Student: A leucine on a loop of our target, a bacterial HNH endonuclease, meets the starting nanobody through both its side chain and its backbone.

The target sequence is: MAHISRVLRQQVAERACFRCEYCQSPERITSGPMPIEHIIPTAAGGSIRLDNLAYACARCNLHKAKRTHFLDPVSNRRVALFNPRIQRWSRHFAWSLDGVLITGRTRAGRATIIALNMNHPTVVMSRSFWVRLDVHPPDVA

The starting nanobody is: EVQLVESGGGLVQAGESLRLSCAASGSTSGIYMMGWYRQPPGKQREGVAAIYSDGYEIYAESVKGRFAISKANAKNTVYLQMNSLRPEDTAVYYCKVRRGARSYWGQGTQVTVSS

Backbone model:
Amino acid sequence: MAHISRVLRQQVAERACFRCEYCQSPERITSGPMPIEHIIPTAAGGSIRLDNLAYACARCNLHKAKRTHFLDPVSNRRVALFNPRIQRWSRHFAWSLDGVLITGRTRAGRATIIALNMNHPTVVMSRSFWVRLDVHPPDVA
Amino acid sequence: EVQLVESGGGLVQAGESLRLSCAASGSTSGIYMMGWYRQPPGKQREGVAAIYSDGYEIYAESVKGRFAISKANAKNTVYLQMNSLRPEDTAVYYCKVRRGARSYWGQGTQVTVSS
């Protein structure tokens, strides 16, 4: 089981600007430090270096589990999940008009939303309050 | 800061068309989304359409096929072409832009559709 040093954890968090790199939830508003996600799990040969690590909230980390692929229901193809180390978030996702839903712009985006359950009603409710507070949605690249 | 000026509202009959404009000025570098929202009489403000800097468009279901959003990048201007207008489209229409983590809103322009 790979061990990630405190220094490496800090580097991952700072690179992510302390936001979940999947759902964009900010660490400050949610709940303390976020898990470090192995984009390719160690059991499947994934490295412990920065190019295979993502800052991911507990929900996204839990729902992703060990998966790297998932079915896109629109194209009916099994595709790789969004990879924040090599893909731009704004290319694959967009916020709904009211800011509370993440929508998929691509096969990878749609598959990732479903696989990580990124629009669970509890999270959608939280986003609605963040929108009212003018702290959501974040700037996306 | 970003300043927004809407224009193009007015009174029209059902079935007619209007085109709204919103010009952004000030610190416009980094605007990544421009859109239109509306507040019908006695109701909460709702999203109508938005366009991202790369051209990706989003529409509310109630306006798909009737409204078209577009932008003129050189002018920092977003347009809303509203065709086949219905009395339920009556609302104050607001321009919104997103820059960084902030939204900026226009003052609104009234659109009234009589039957």

What holds that leucine?

Tutor: That is target Leu97. Nanobody Tyr37 and Ile58 rest against it, and Tyr37 hydrogen-bonds to its backbone. Nothing here is measured; all structures and effects on binding are a model's predictions.

Student: The first design makes Tyr56→Val/Arg98→Phe in the nanobody. Tyr56, in CDR2, lies against target Ala94 and Arg105, while Arg98, in CDR3, touches target Pro137 and hydrogen-bonds to its backbone. What happens?

Tutor: It is predicted to bind far worse, with no reliable placement on the target. Phenylalanine's ring cannot donate that hydrogen bond, and valine covers less surface than tyrosine, so either could be responsible.

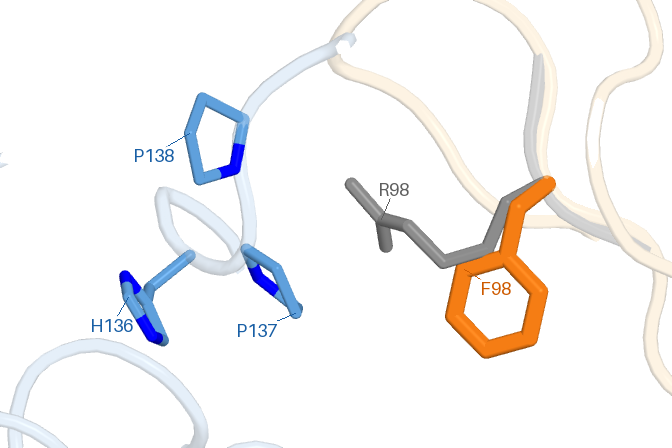
Arg98→Phe is overlaid on the earlier pose, with the old side chain gray, the new one orange, and target His136, Pro137 and Pro138 blue. Here and below, any dashes link polar atoms that lie close in one sampled model; a bond that most other predictions lack is treated as absent in the text.

Student: What about Arg98→Lys/Ser103→Thr? Arg98 holds target Pro137, and Ser103, also in CDR3, grazes target Asp134.

Tutor: A large predicted loss, with no dependable pose. Lysine keeps the charge, but may miss the backbone that arginine reaches.

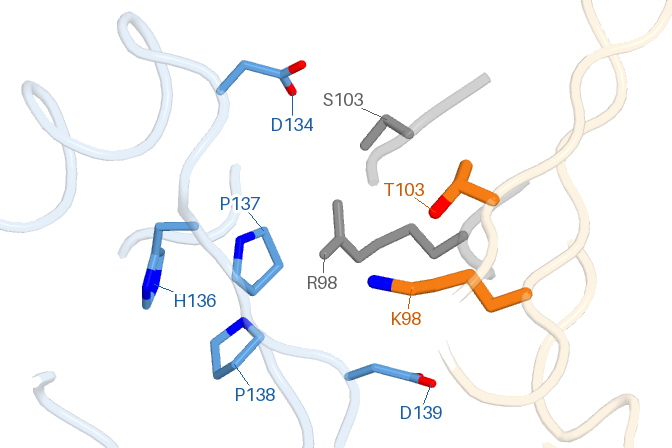
Arg98→Lys/Ser103→Thr is shown near target Asp134 and Pro137.

Student: And Tyr32→Gln/Tyr56→Gly? Tyr32, in CDR1, leans on target Asp139 and Val140, and Tyr56 covers target Ala94 and Arg105.

Tutor: Predicted binding is far worse, and the placement is uncertain. Both rings disappear, and glycine may also loosen CDR2.

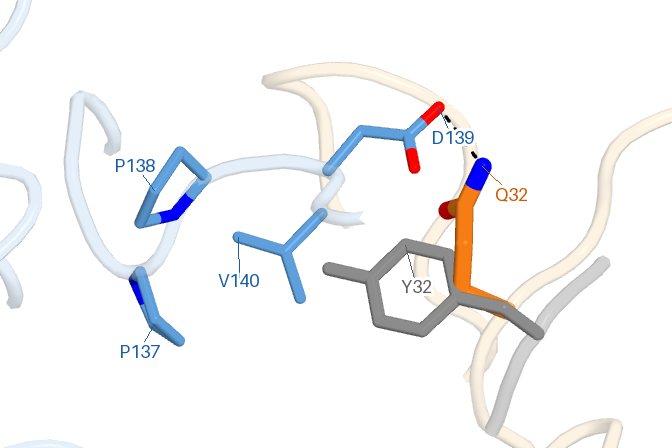
Tyr32→Gln appears beside target Asp139 and Val140.

Student: How does Ala50→Leu/Ile58→Tyr fare? Both CDR2 residues meet target Leu97, Ala50 only faintly.

Tutor: This design is predicted to bind worse. The nanobody sits differently, with Leu50 against target Asp134 and Tyr58 against target Leu133. Perhaps the two bulkier side chains cannot fit together around Leu97.

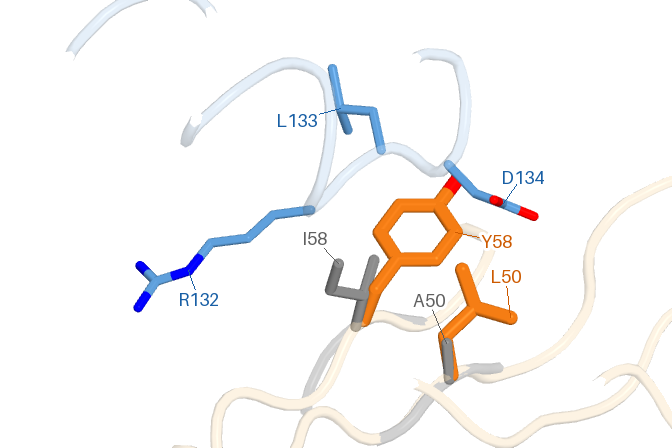
Ala50→Leu/Ile58→Tyr is shown near target Leu133 and Asp134, with the old binder overlaid on the new pose.

Student: Next is Tyr32→Asn/Asp54→Ile. Tyr32 contacts target Asp139 and Val140, and Asp54, in CDR2, forms a salt bridge with target Arg105.

Tutor: The predicted loss is large, and no clear pose emerges. Isoleucine cannot pair with arginine's charge, a plausible cause, though asparagine may contribute.

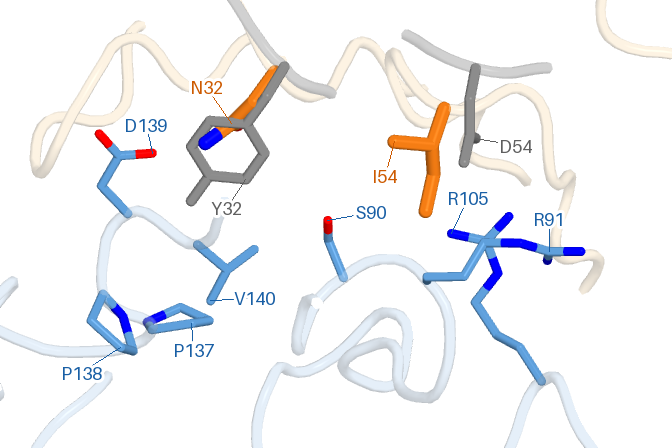
Tyr32→Asn/Asp54→Ile is overlaid on the earlier pose near target Arg105, Asp139 and Val140.

Student: What of Tyr56→Gln/Ala101→Arg? Tyr56 sits on target Ala94 and Arg105, while Ala101, in CDR3, brushes target Asp134 and Asp139.

Tutor: It is predicted to bind far worse, without a trustworthy arrangement. An arginine near two acids sounds attractive, but may not make up for the missing ring.

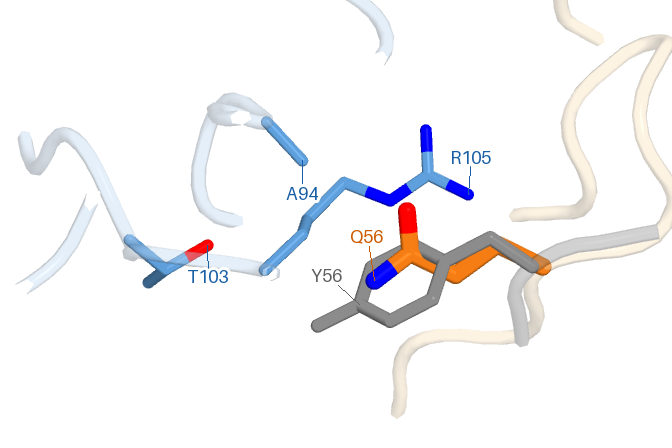
Tyr56→Gln is drawn with target Ala94, Thr103 and Arg105.

Student: And Arg98→Lys/Gly100→Leu? Arg98 bonds to target Pro137, and Gly100, in CDR3, just reaches target Asp139.

Tutor: Another large predicted loss. Lys98 only skims Pro137, without the hydrogen bond, and Leu100 still hardly meets Asp139. This suggests that positive charge cannot substitute for that bond.

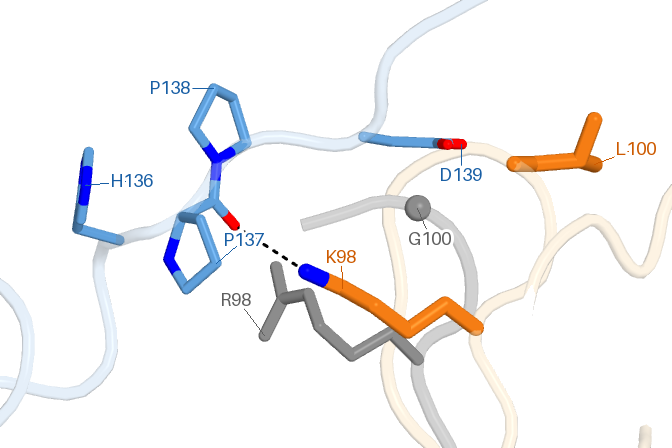
Arg98→Lys/Gly100→Leu appears beside target Pro137 and Asp139.

Student: Then comes Tyr52→Thr/Tyr56→Arg. Both CDR2 tyrosines touch target Ala94, and Tyr56 also touches target Arg105.

Tutor: The design is predicted to bind far worse and has no settled placement. Arg56 could repel Arg105, besides giving up the ring's flat surface.

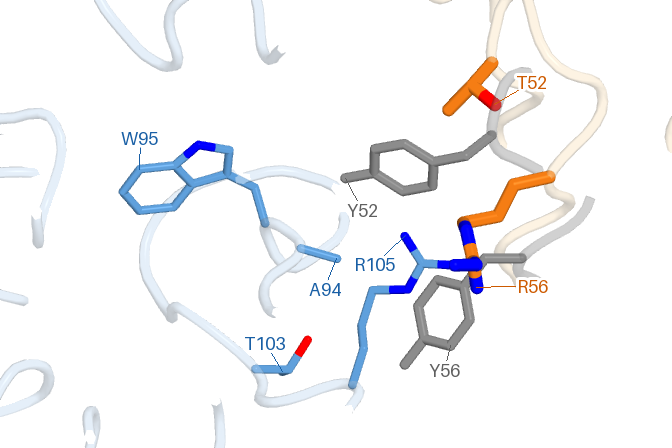
Tyr52→Thr/Tyr56→Arg is shown with target Ala94, Trp95 and Arg105.

Student: What does Tyr52→Arg/Asp54→Tyr do? Tyr52 rests on target Ala94, and Asp54 pairs with target Arg105.

Tutor: It brings a large predicted loss, leaving the pose unresolved. Removing an acid and adding a base probably suits this positive patch poorly. The starting nanobody remains the best design so far.

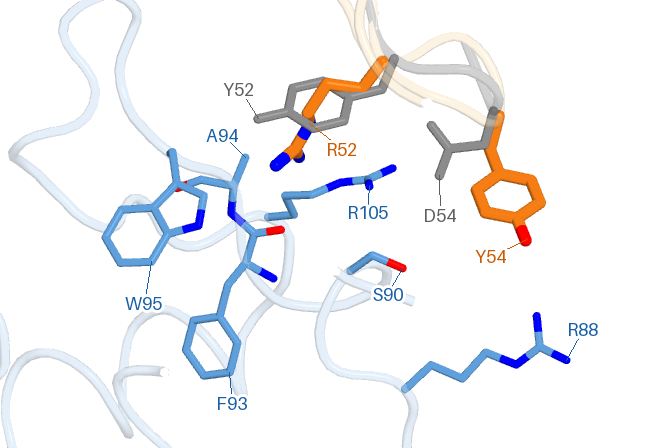
Tyr52→Arg/Asp54→Tyr is overlaid on the earlier pose near target Arg88, Ala94 and Arg105.

Student: How about Tyr32→Arg/Arg102→Lys? Tyr32 lies against target Asp139 and Val140, while Arg102, in CDR3, has no lasting contact.

Tutor: This one is predicted to bind better and becomes the best design so far, carrying both changes forward. Arg32 touches target Asp139 and Ala141 and forms a salt bridge with Asp139. Lys102 makes no lasting contact, so the charge pair is the likelier explanation, although neither change is tested alone.

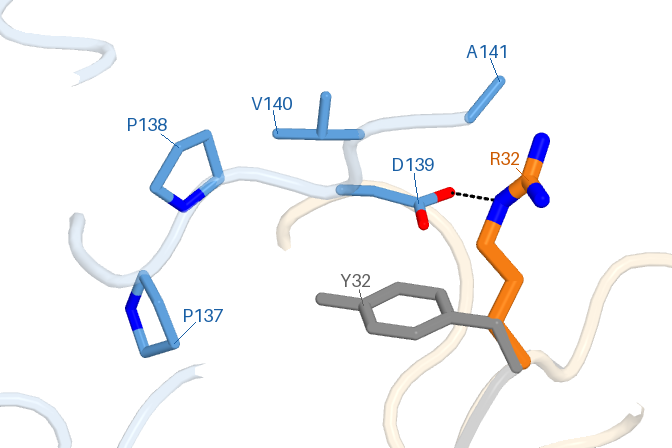
Tyr32→Arg is drawn with target Asp139, Val140 and Ala141.

Student: From there, what about Arg32→Ile/Arg98→Asn? These arginines supply the bridge to target Asp139 and the bond to target Pro137.

Tutor: Predicted binding is about the same, so neither change is kept. Ile32 touches target Asp139 and Ala141 without the bridge, and Asn98 preserves the bond to Pro137. Nanobody Gly100 gains a backbone-to-backbone hydrogen bond with Asp139, and Ala101 meets target Val135. These may compensate, and position 98 seems to need a well-placed donor more than a charge.

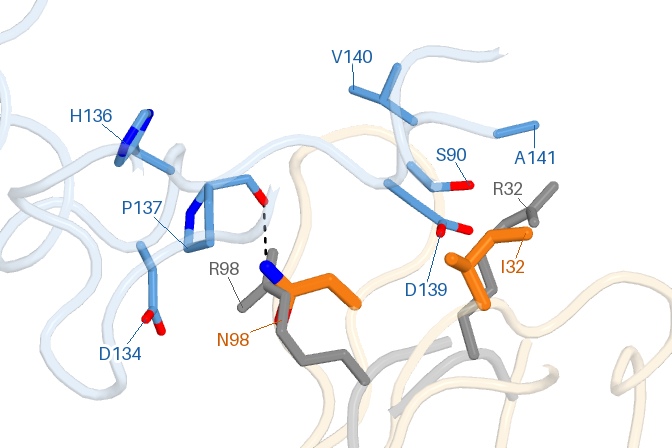
Arg32→Ile/Arg98→Asn appears near target Pro137, Asp139 and Ala141.

Student: And Gly30→Asp/Gly100→Ser? These glycines, in CDR1 and CDR3, both graze target Asp139.

Tutor: There is no clear predicted gain or loss, and the best design so far stands. Asp30 has no stable contact, and Ser100 still only grazes Asp139. That acid gains a hydrogen bond from nanobody Ala101's backbone but loses its bridge to Arg32, possibly an even trade.

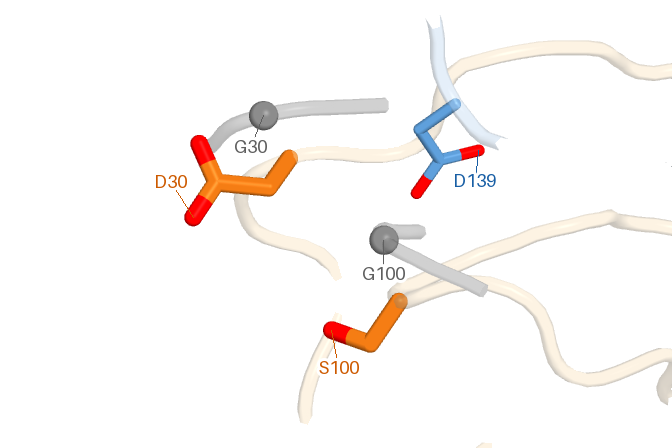
Gly30→Asp/Gly100→Ser is shown around target Asp139.

Student: What follows from Ala50→Val/Tyr56→Ser? Ala50 lightly touches target Leu97, and Tyr56 covers target Ala94 and Arg105.

Tutor: A large predicted loss, with no convincing pose. Serine probably cannot replace the ring's packing, and valine may add crowding.

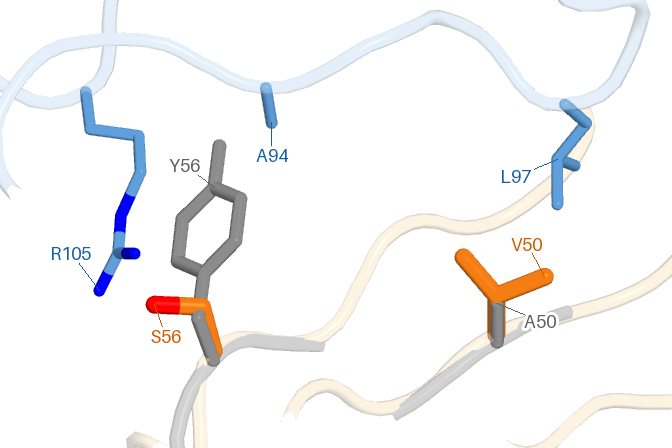
Ala50→Val/Tyr56→Ser is overlaid on the earlier pose near target Ala94, Leu97 and Arg105.

Student: Next is Tyr52→Leu/Ile58→Thr. In the best design so far, Tyr52 touches target Ala94 and hydrogen-bonds to target Trp95's backbone, while Ile58 rests on target Leu97.

Tutor: The result is a predicted gain, and both changes join the best design so far. Leu52 only brushes target Ala94 and Arg105, and Thr58 keeps the Leu97 contact. Smaller side chains may fit more easily, but with a hydrogen bond gone, the contacts don't explain the gain.

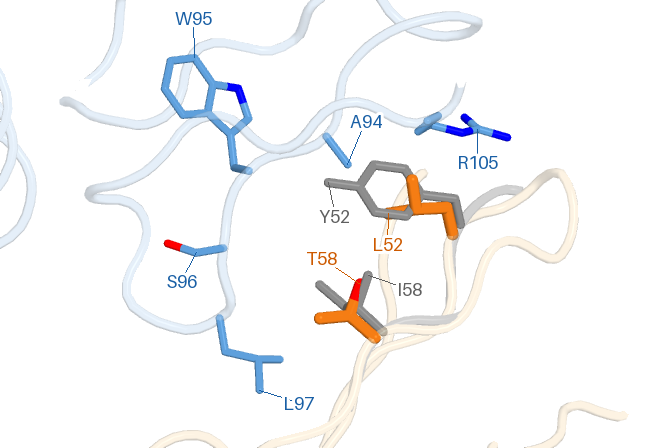
Tyr52→Leu/Ile58→Thr is drawn with target Ala94, Trp95, Leu97 and Arg105.

Student: And Ala101→Gly/Lys102→Arg? Ala101 skims target Asp139, and Lys102 has no regular partner.

Tutor: It is predicted to bind about as well, and is not kept. The backbones of nanobody Gly100 and Gly101 hydrogen-bond to Asp139. Target Asp134 gains a salt bridge with Arg98, a bond from Ser103's backbone and a light touch from Arg102. Nanobody Arg32, however, loses its bridge and its contact with target Ala141, which may cancel the benefit.

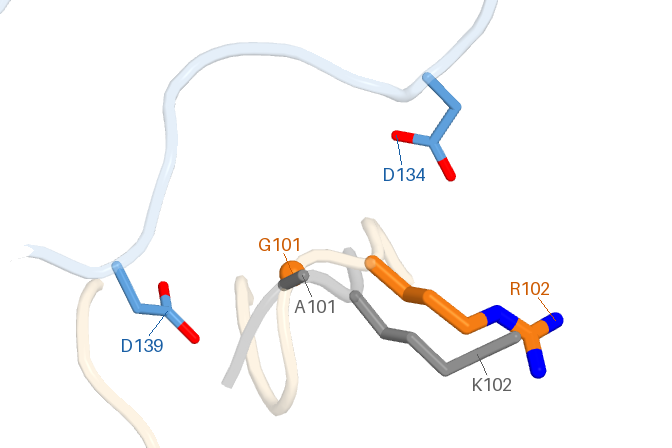
Ala101→Gly/Lys102→Arg appears beside target Asp134 and Asp139.

Student: Which design is best overall?

Tutor: The one with Tyr32→Arg/Tyr52→Leu/Ile58→Thr/Arg102→Lys. It is predicted to bind better than the start, with a confidently modelled interface.

Its sequence is: EVQLVESGGGLVQAGESLRLSCAASGSTSGIRMMGWYRQPPGKQREGVAAILSDGYETYAESVKGRFAISKANAKNTVYLQMNSLRPEDTAVYYCKVRRGAKSYWGQGTQVTVSS

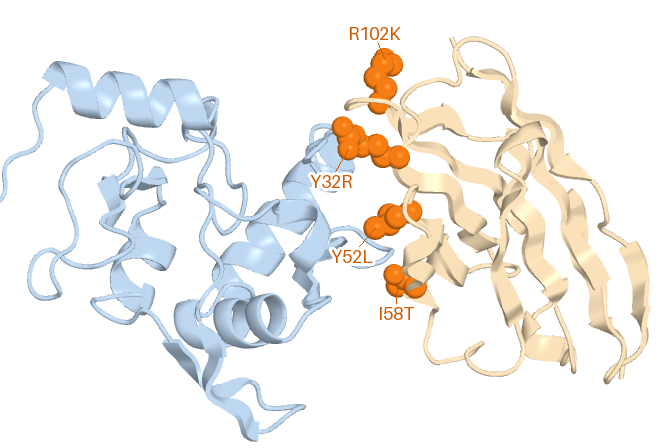
The final complex shows the target in pale blue and the nanobody in pale orange, with side chains that differ from the start as orange spheres.

Student: So what does this target want from a binder?

Tutor: The predictions favor an acid at nanobody position 54, which in the final design bridges target Arg91 and Arg105, and a tyrosine at 56 against target Ala94 and Arg105. Every design replacing either shows a large predicted loss, though always alongside another change. Around target Leu97, they favor framework Tyr37, which is never varied, with a modest side chain such as threonine at 58. Position 52 need not be aromatic.

At the target's C-terminal loop, they favor a donor at nanobody position 98 that reaches Pro137's backbone, as arginine and asparagine do. Arginine at 32 complements target Asp139, although other contacts appear able to replace its bridge. The things to avoid are lysine or phenylalanine at 98, extra bulk at 50 and 58 together, and added positive charge facing target Arg105.